Designing a minibinder against cytochrome P460

The target is cytochrome P460 from Jannaschia.

Target sequence: MRRLSMPALAAVLFSFPVSAQEAPTCALPADRYDMTAEQIDAMYDCMSDYMIQGYQAEGDEIAMAYRGWTQASIRPAVAGVHGERFLNTFVNDVGAEQYLRFEEGDFEMPVGSILAKEMIGIRDNGDARRAPLLIMTKVDDAPETDGWRYSGVQPTGQALRVSQSFCHDCHVNFDASDSMGYPVEEVRAPN

Starting binder sequence: MSEYQRTAFELIEWLEEKGKPVSKQLEEGAELAQDLDEFEFLIDMTGVKKYYKEFMKENGLKPFF

Predicted complex (target, then binder):
Amino acid sequence: MRRLSMPALAAVLFSFPVSAQEAPTCALPADRYDMTAEQIDAMYDCMSDYMIQGYQAEGDEIAMAYRGWTQASIRPAVAGVHGERFLNTFVNDVGAEQYLRFEEGDFEMPVGSILAKEMIGIRDNGDARRAPLLIMTKVDDAPETDGWRYSGVQPTGQALRVSQSFCHDCHVNFDASDSMGYPVEEVRAPN
Amino acid sequence: MSEYQRTAFELIEWLEEKGKPVSKQLEEGAELAQDLDEFEFLIDMTGVKKYYKEFMKENGLKPFF
């Protein structure tokens, strides 16, 4: 078998930026419920580029766009849901006006509203870990889920395999906010 | 079947043997969990993380997370 020159193959391999493939070590300095706002901001700054590079790896349209949308959370925060991960919510222009009121009542989000929720998990050793980007899209052809289509993007950029009922069976309990969760009060963006 | 799917189904069997409830979400997600991120999402979101750790320990296995 003819072997290709290792210098030629190595040169091609060495032309790839190694930093794009390296995971940062983003250690949490305290328990997730005991971190200060400054510590949470530092954790997010450590993770932010690594997360988006992963979500965008396969060209998902929402992954390519959502960081330019309105941020509904001024920083990530832990809620008692989604596995006690840090959550950070973005809303597109269609949904922003209604969502950012953080109101409860008998309203429905406009068709075309999209929520993108970043998640940061925590390893047993206390290091931050990427988790899927979770997406809710308001559509006009999903009556069984109150107009919501649930989707997600894995940290690898591949589509998250999840059923609509997996998500909506819990989200249906937020009927005073059109099946949406809002960020915890202390991190809600001013409107 | 991925090792994550297999582990999720084995965890469901273990929960049933222990007389613990198995949610619809856990059963549905077990069919879909093909990688670690999906598996961790499933375990965390269905609230069975403590049982998962106990199950792995009882079987002499190191948890994936």

Every structure and every verdict here comes from computation, not from a measurement of binding.

The first mutant carries L32G, in the binder's second helix, where leucine rests against target R161 and V162. Predicted binding is about the same, and the starting sequence remains the working design. Glycine only grazes target Q154, and the binder shifts: its M45 leaves target H82, while its Q34, D35 and D37 gain polar contacts with target Q158, R130 and R123, respectively. These may offset the lost packing.

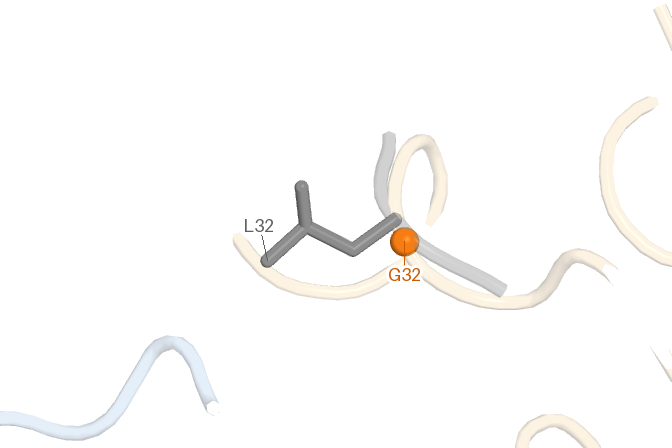
L32G with the old binder laid onto the new pose, the old side chain in gray and the new residue in orange; target residues, blue in close-ups, are too distant to be drawn here. These views use one predicted model apiece and draw its polar contacts as dashes; the text goes by what most predictions agree on, which may be fewer bonds.

K53Y replaces a lysine in the binder's fourth helix that forms a salt bridge with target D124. The mutant is a comparable predicted binder and is not adopted. Tyrosine hydrogen-bonds to the same aspartate, so one polar contact seems to stand in for another.

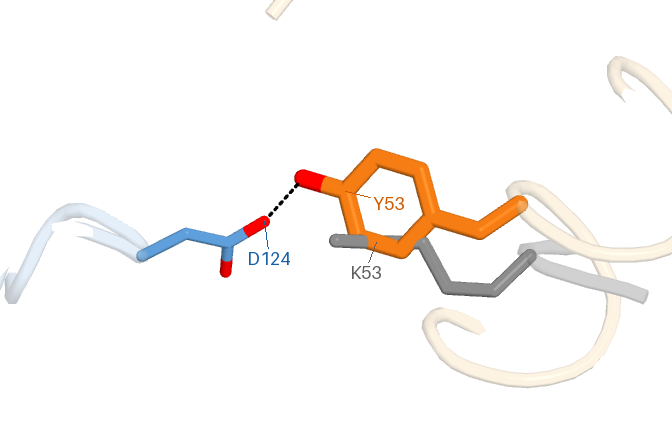
K53Y beside target D124.

In the binder's third helix, E40Y changes a glutamate that pairs with target R129. The result is a poorer predicted binder, with no reliable placement on the target. Loss of the charge pair or the bulk of the ring could be responsible.

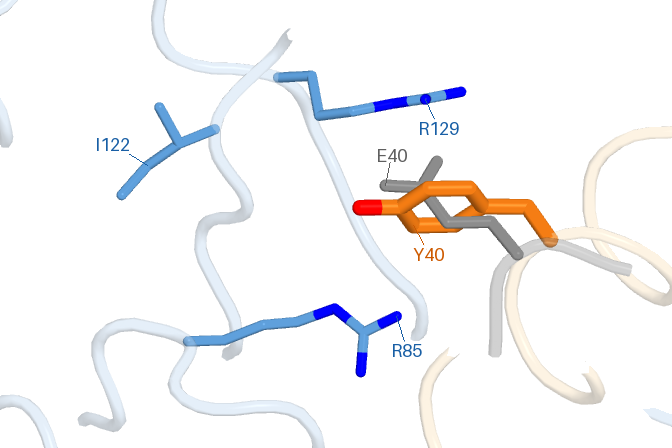
E40Y with target R85, I122 and R129.

F41Y adds a hydroxyl to the neighboring binder phenylalanine, which sits against target M119, L134 and F166. This mutant is a poorer predicted binder. Its position on the target is uncertain, but those partners are all nonpolar, and burying a hydroxyl among them probably costs hydrogen bonds to water that are not replaced.

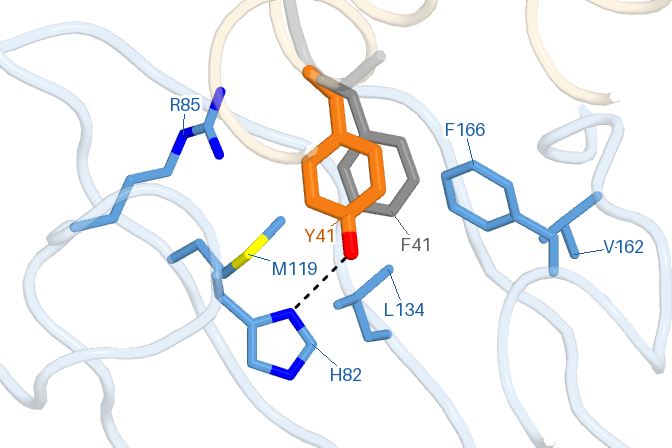
F41Y among target H82, R85, M119, L134, V162 and F166.

One helical turn along, M45A shortens a binder methionine that lies against target H82 and F166. Alanine makes a poorer predicted binder. No dependable bound arrangement emerges; a methyl group is presumably too short to cover the two rings.

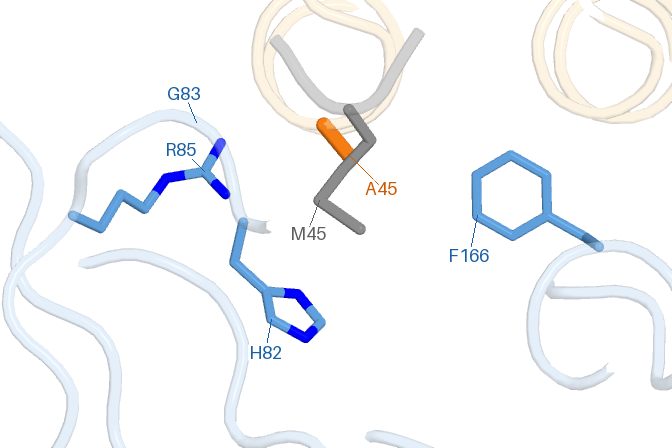
M45A with target H82, G83, R85 and F166.

L36Q alters a leucine early in the binder's third helix that only brushes target R129. Predicted binding is essentially unchanged, so leucine stays. Glutamine finds no lasting partner. Elsewhere, binder D37 and E38 lose their packing against target P155 and Q154, and binder E28 approaches the like-charged target D169. Position 36 appears to contribute little directly.

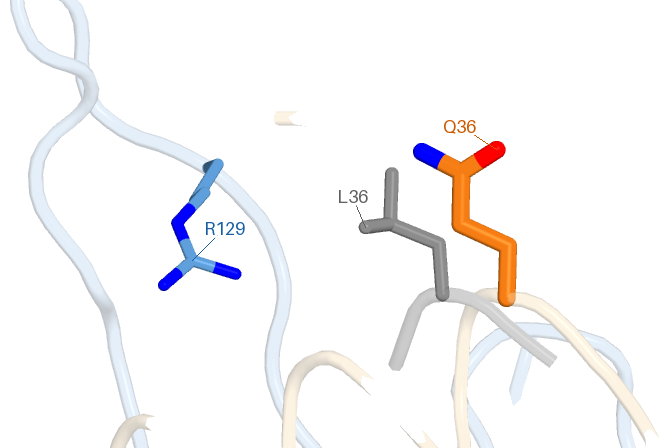
L36Q near target R129.

F41K puts lysine in place of the binder ring that contacts target M119, L134 and F166. The mutant is a much poorer predicted binder and cannot be placed with confidence. A likely reason is that it removes a broad nonpolar surface and brings a charge to a hydrophobic patch.

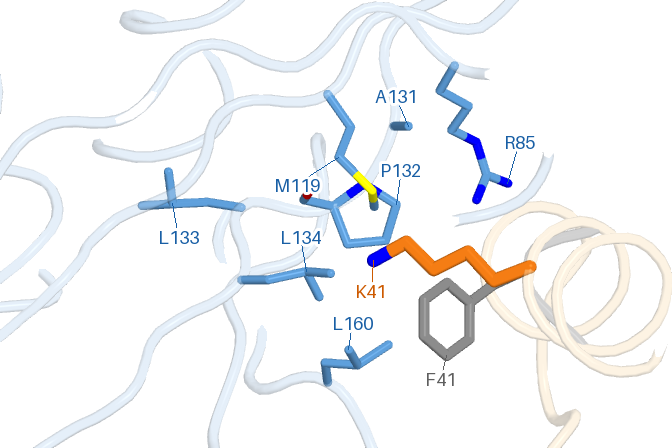
F41K laid onto the earlier design's pose, with target residues including R85, M119, P132, L134 and L160.

In the binder's second helix, E28V replaces a glutamate that hydrogen-bonds to target S163 and S165. It is neither a better nor a poorer predicted binder, and it is set aside. Valine makes only glancing contact with target S163, and binder E38 stops packing against target Q154. The serine hydrogen bonds seem dispensable, perhaps because water can replace them.

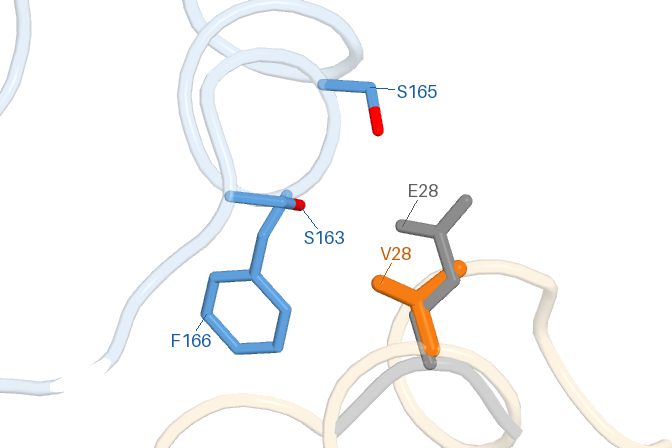
E28V with target S163, S165 and F166.

F41Q offers target M119, L134 and F166 a neutral amide in place of the binder's phenyl ring. This gives a poorer predicted binder, without a trustworthy model of the complex. The patch apparently disfavors a polar side chain even when it has no charge.

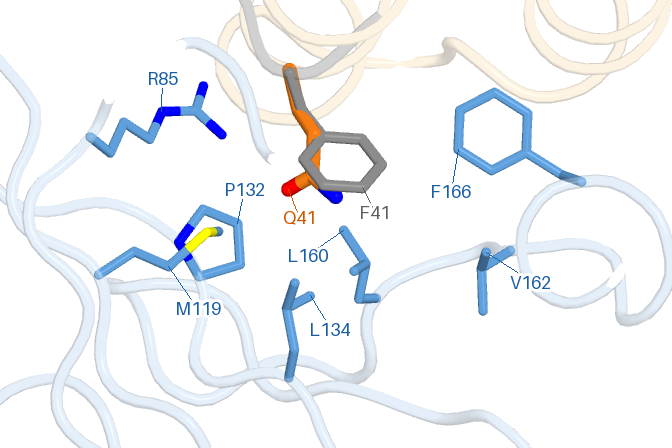
F41Q among target R85, M119, P132, L134, L160, V162 and F166.

E28Q keeps the shape of the binder glutamate that bonds to target S163 and S165 but removes its charge. Predicted binding holds level, and glutamate is retained. Glutamine keeps the bond to target S165. Together with valine, it suggests that this position does not need a charge.

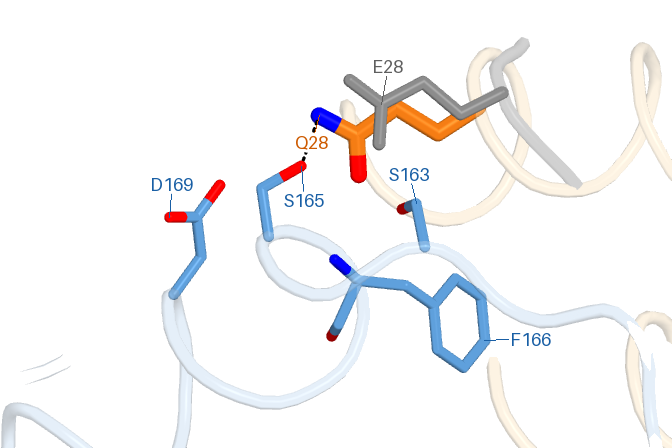
E28Q with target S163, S165, F166 and D169.

D37N neutralizes an aspartate in the binder's third helix that forms a salt bridge with target R129 and leans on target P155. The mutant is a much better predicted binder and becomes the working design. Asparagine keeps the proline contact and gives up the salt bridge, so the contacts alone do not explain the gain. Possibly an amide is cheaper to withdraw from water here, or it eases repulsion within an acidic stretch of the binder.

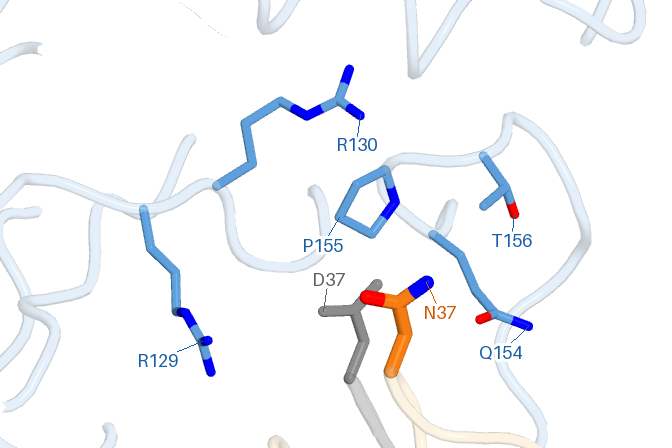
D37N with target R129, R130, Q154, P155 and T156.

With N37 in place, L42F enlarges a leucine in the binder's third helix that touches target F166. A poorer predicted binder results. Phenylalanine touches the same target residue, which leaves the cause unclear; the larger, stiffer side chain may fit the space less well.

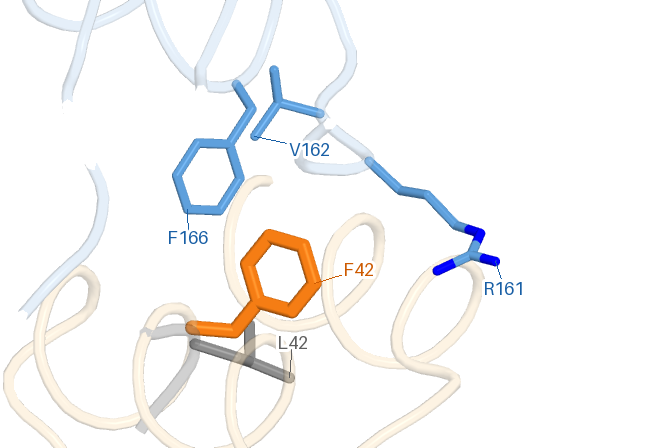
L42F with target R161, V162 and F166.

E40Y is now made in the N37 design, where binder E40 both lies against target R129 and pairs with its charge. This is a much poorer predicted binder than the working design, and its bound position is unresolved. Tyrosine has now lost ground in both backgrounds, which suggests that this salt bridge is useful, although the effect of adding a ring cannot be separated from that of removing the charge.

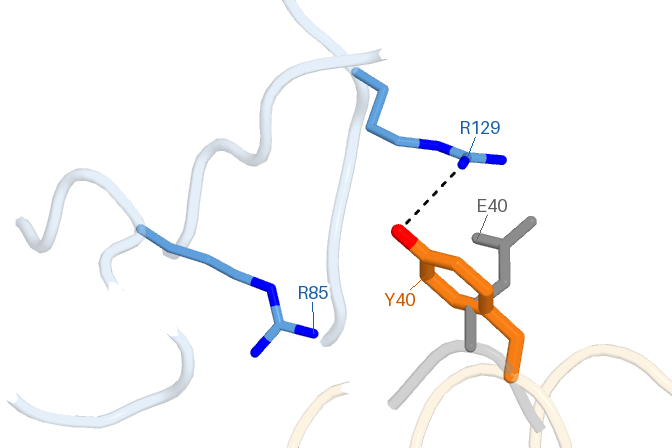
E40Y beside target R85 and R129.

Q25N removes one methylene from a glutamine in the binder's second helix that rests on target F166. The shorter amide yields a much poorer predicted binder. Asparagine still reaches the ring, but binder L32 loses target S163, binder F41 loses target P132, and binder K49 loses its salt bridge with target D124. Keeping the contact with a shorter side chain may pull the rest of the interface out of alignment.

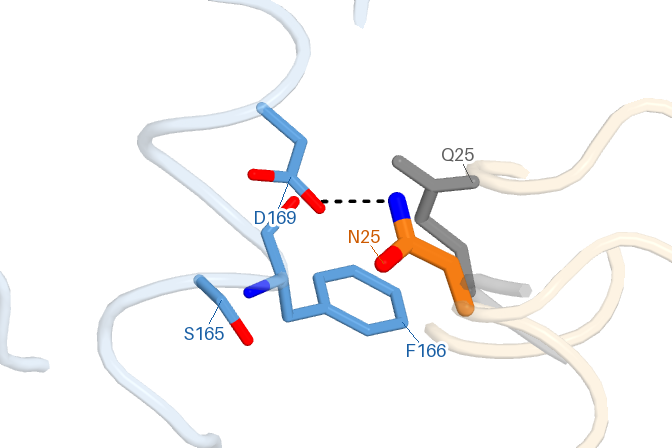
Q25N with target S165, F166 and D169.

D35N lies in the loop between the binder's second and third helices, where aspartate hydrogen-bonds to target Q154. It makes a better predicted binder and joins D37N in the working design. Asparagine forms the same hydrogen bond, so no new contact accounts for the improvement. As at position 37, shedding a charge in an acidic segment may help.

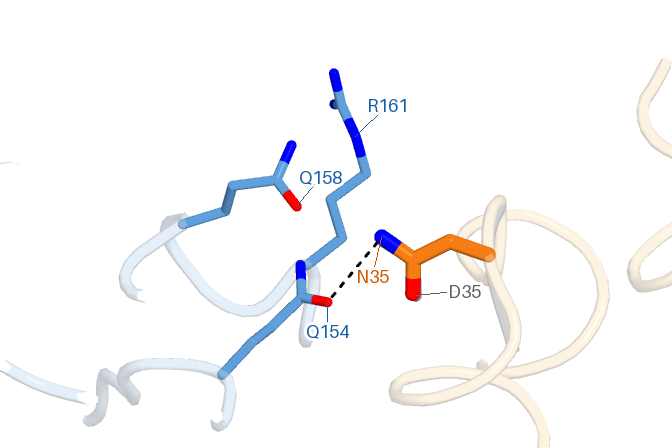
D35N with target Q154, Q158 and R161.

L42F is next applied to the design with both asparagines, in which binder L42 only skims target F166. The mutant is a poorer predicted binder. Phenylalanine does settle against that ring, but binder E28 loses its hydrogen bond to target S165, and binder L32 parts from target V162 and S163. The extra bulk may prop the second helix away from the target.

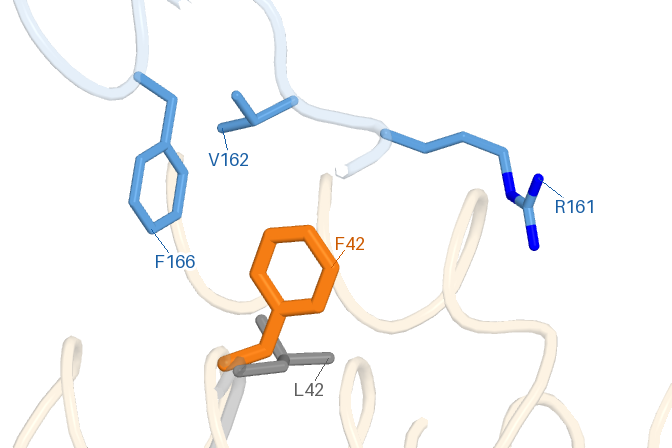
L42F beside target R161, V162 and F166.

F41D replaces the binder phenylalanine, now nestled among target M119, P132, L134, L160 and F166, with a short acid. The outcome is a much poorer predicted binder. Aspartate forms a salt bridge with target R85 but keeps only P132 of its former partners. Binder Q25 gains a hydrogen bond to the backbone of target F166, binder E40 pairs with target R123, and binder M45 meets target R85. Meanwhile, binder E28 loses target S165, and binder L32 loses target R161 and V162. The new contacts apparently cannot repay the loss of hydrophobic packing.

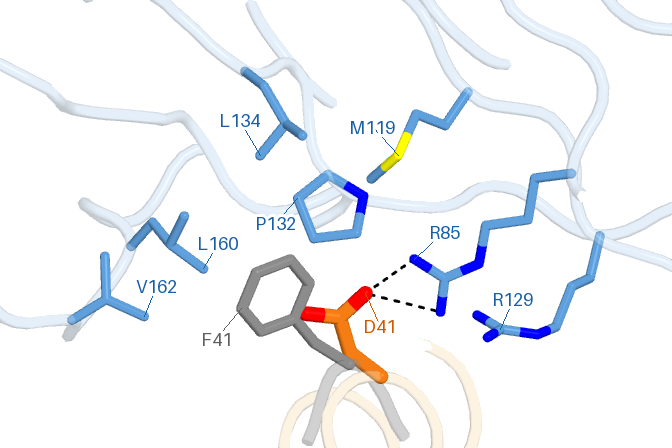
F41D among target R85, M119, R129, P132, L134, L160 and V162.

F41K, in the same working design, exchanges the binder ring that meets target M119, P132, L134, L160 and F166 for a long basic side chain. Lysine again gives a much poorer predicted binder, with no reliable bound arrangement. Since either charge does badly here, the likely requirement is a nonpolar surface.

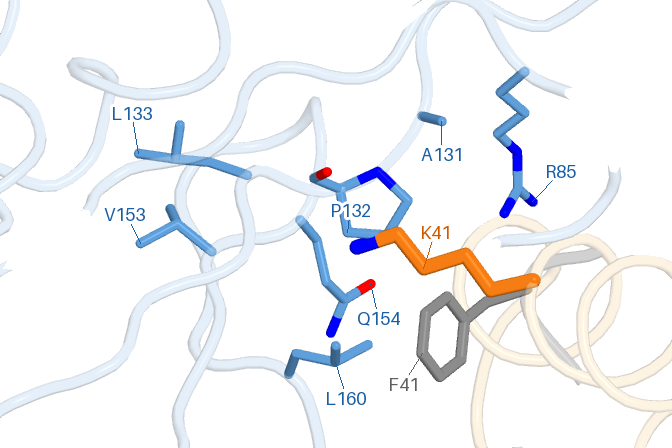
F41K laid onto the earlier design's pose, with target residues including R85, P132, Q154 and L160.

The best design overall carries D35N and D37N. It is a much better predicted binder than the starting sequence, and its interface is modelled with confidence.

Final binder sequence: MSEYQRTAFELIEWLEEKGKPVSKQLEEGAELAQNLNEFEFLIDMTGVKKYYKEFMKENGLKPFF

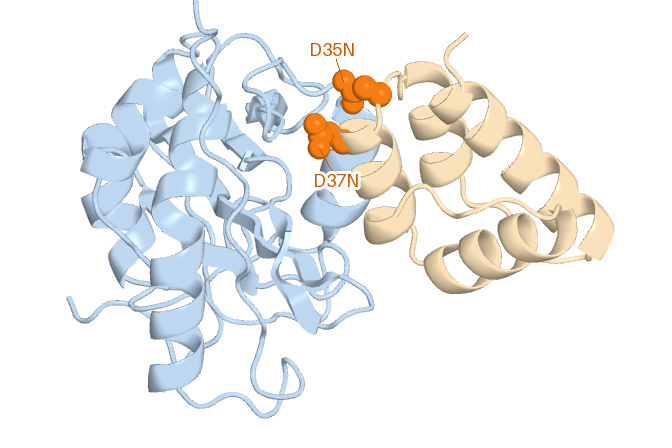
The whole final complex, with the target in pale blue, the binder in pale orange and the substituted side chains, N35 and N37, as orange spheres.

For this target, the predictions favor a hydrophobic center built on binder F41, which covers target M119, P132, L134, L160 and F166. Tyrosine, glutamine, lysine and aspartate are all disfavored there. Around target F166, size appears to matter in both directions: the binder does better with methionine than alanine at 45, with glutamine than asparagine at 25, and with leucine than phenylalanine at 42.

Beside this center, the predictions favor neutral amides over aspartates at binder positions 35 and 37, facing target Q154 and P155, while position 40 is better left as a glutamate paired with target R129 than changed to tyrosine. Each salt bridge therefore has to be judged separately. Binder E38 contacts target Q154 and R161, and binder D44 pairs with target R85 and R129, but neither position has been varied. Binder positions 28, 32, 36 and 53 tolerate the substitutions tried in the starting design, without gain. The main things to avoid, by these predictions, are polarity or charge at 41, shorter side chains at 25 and 45, and aromatic bulk at 40 and 42.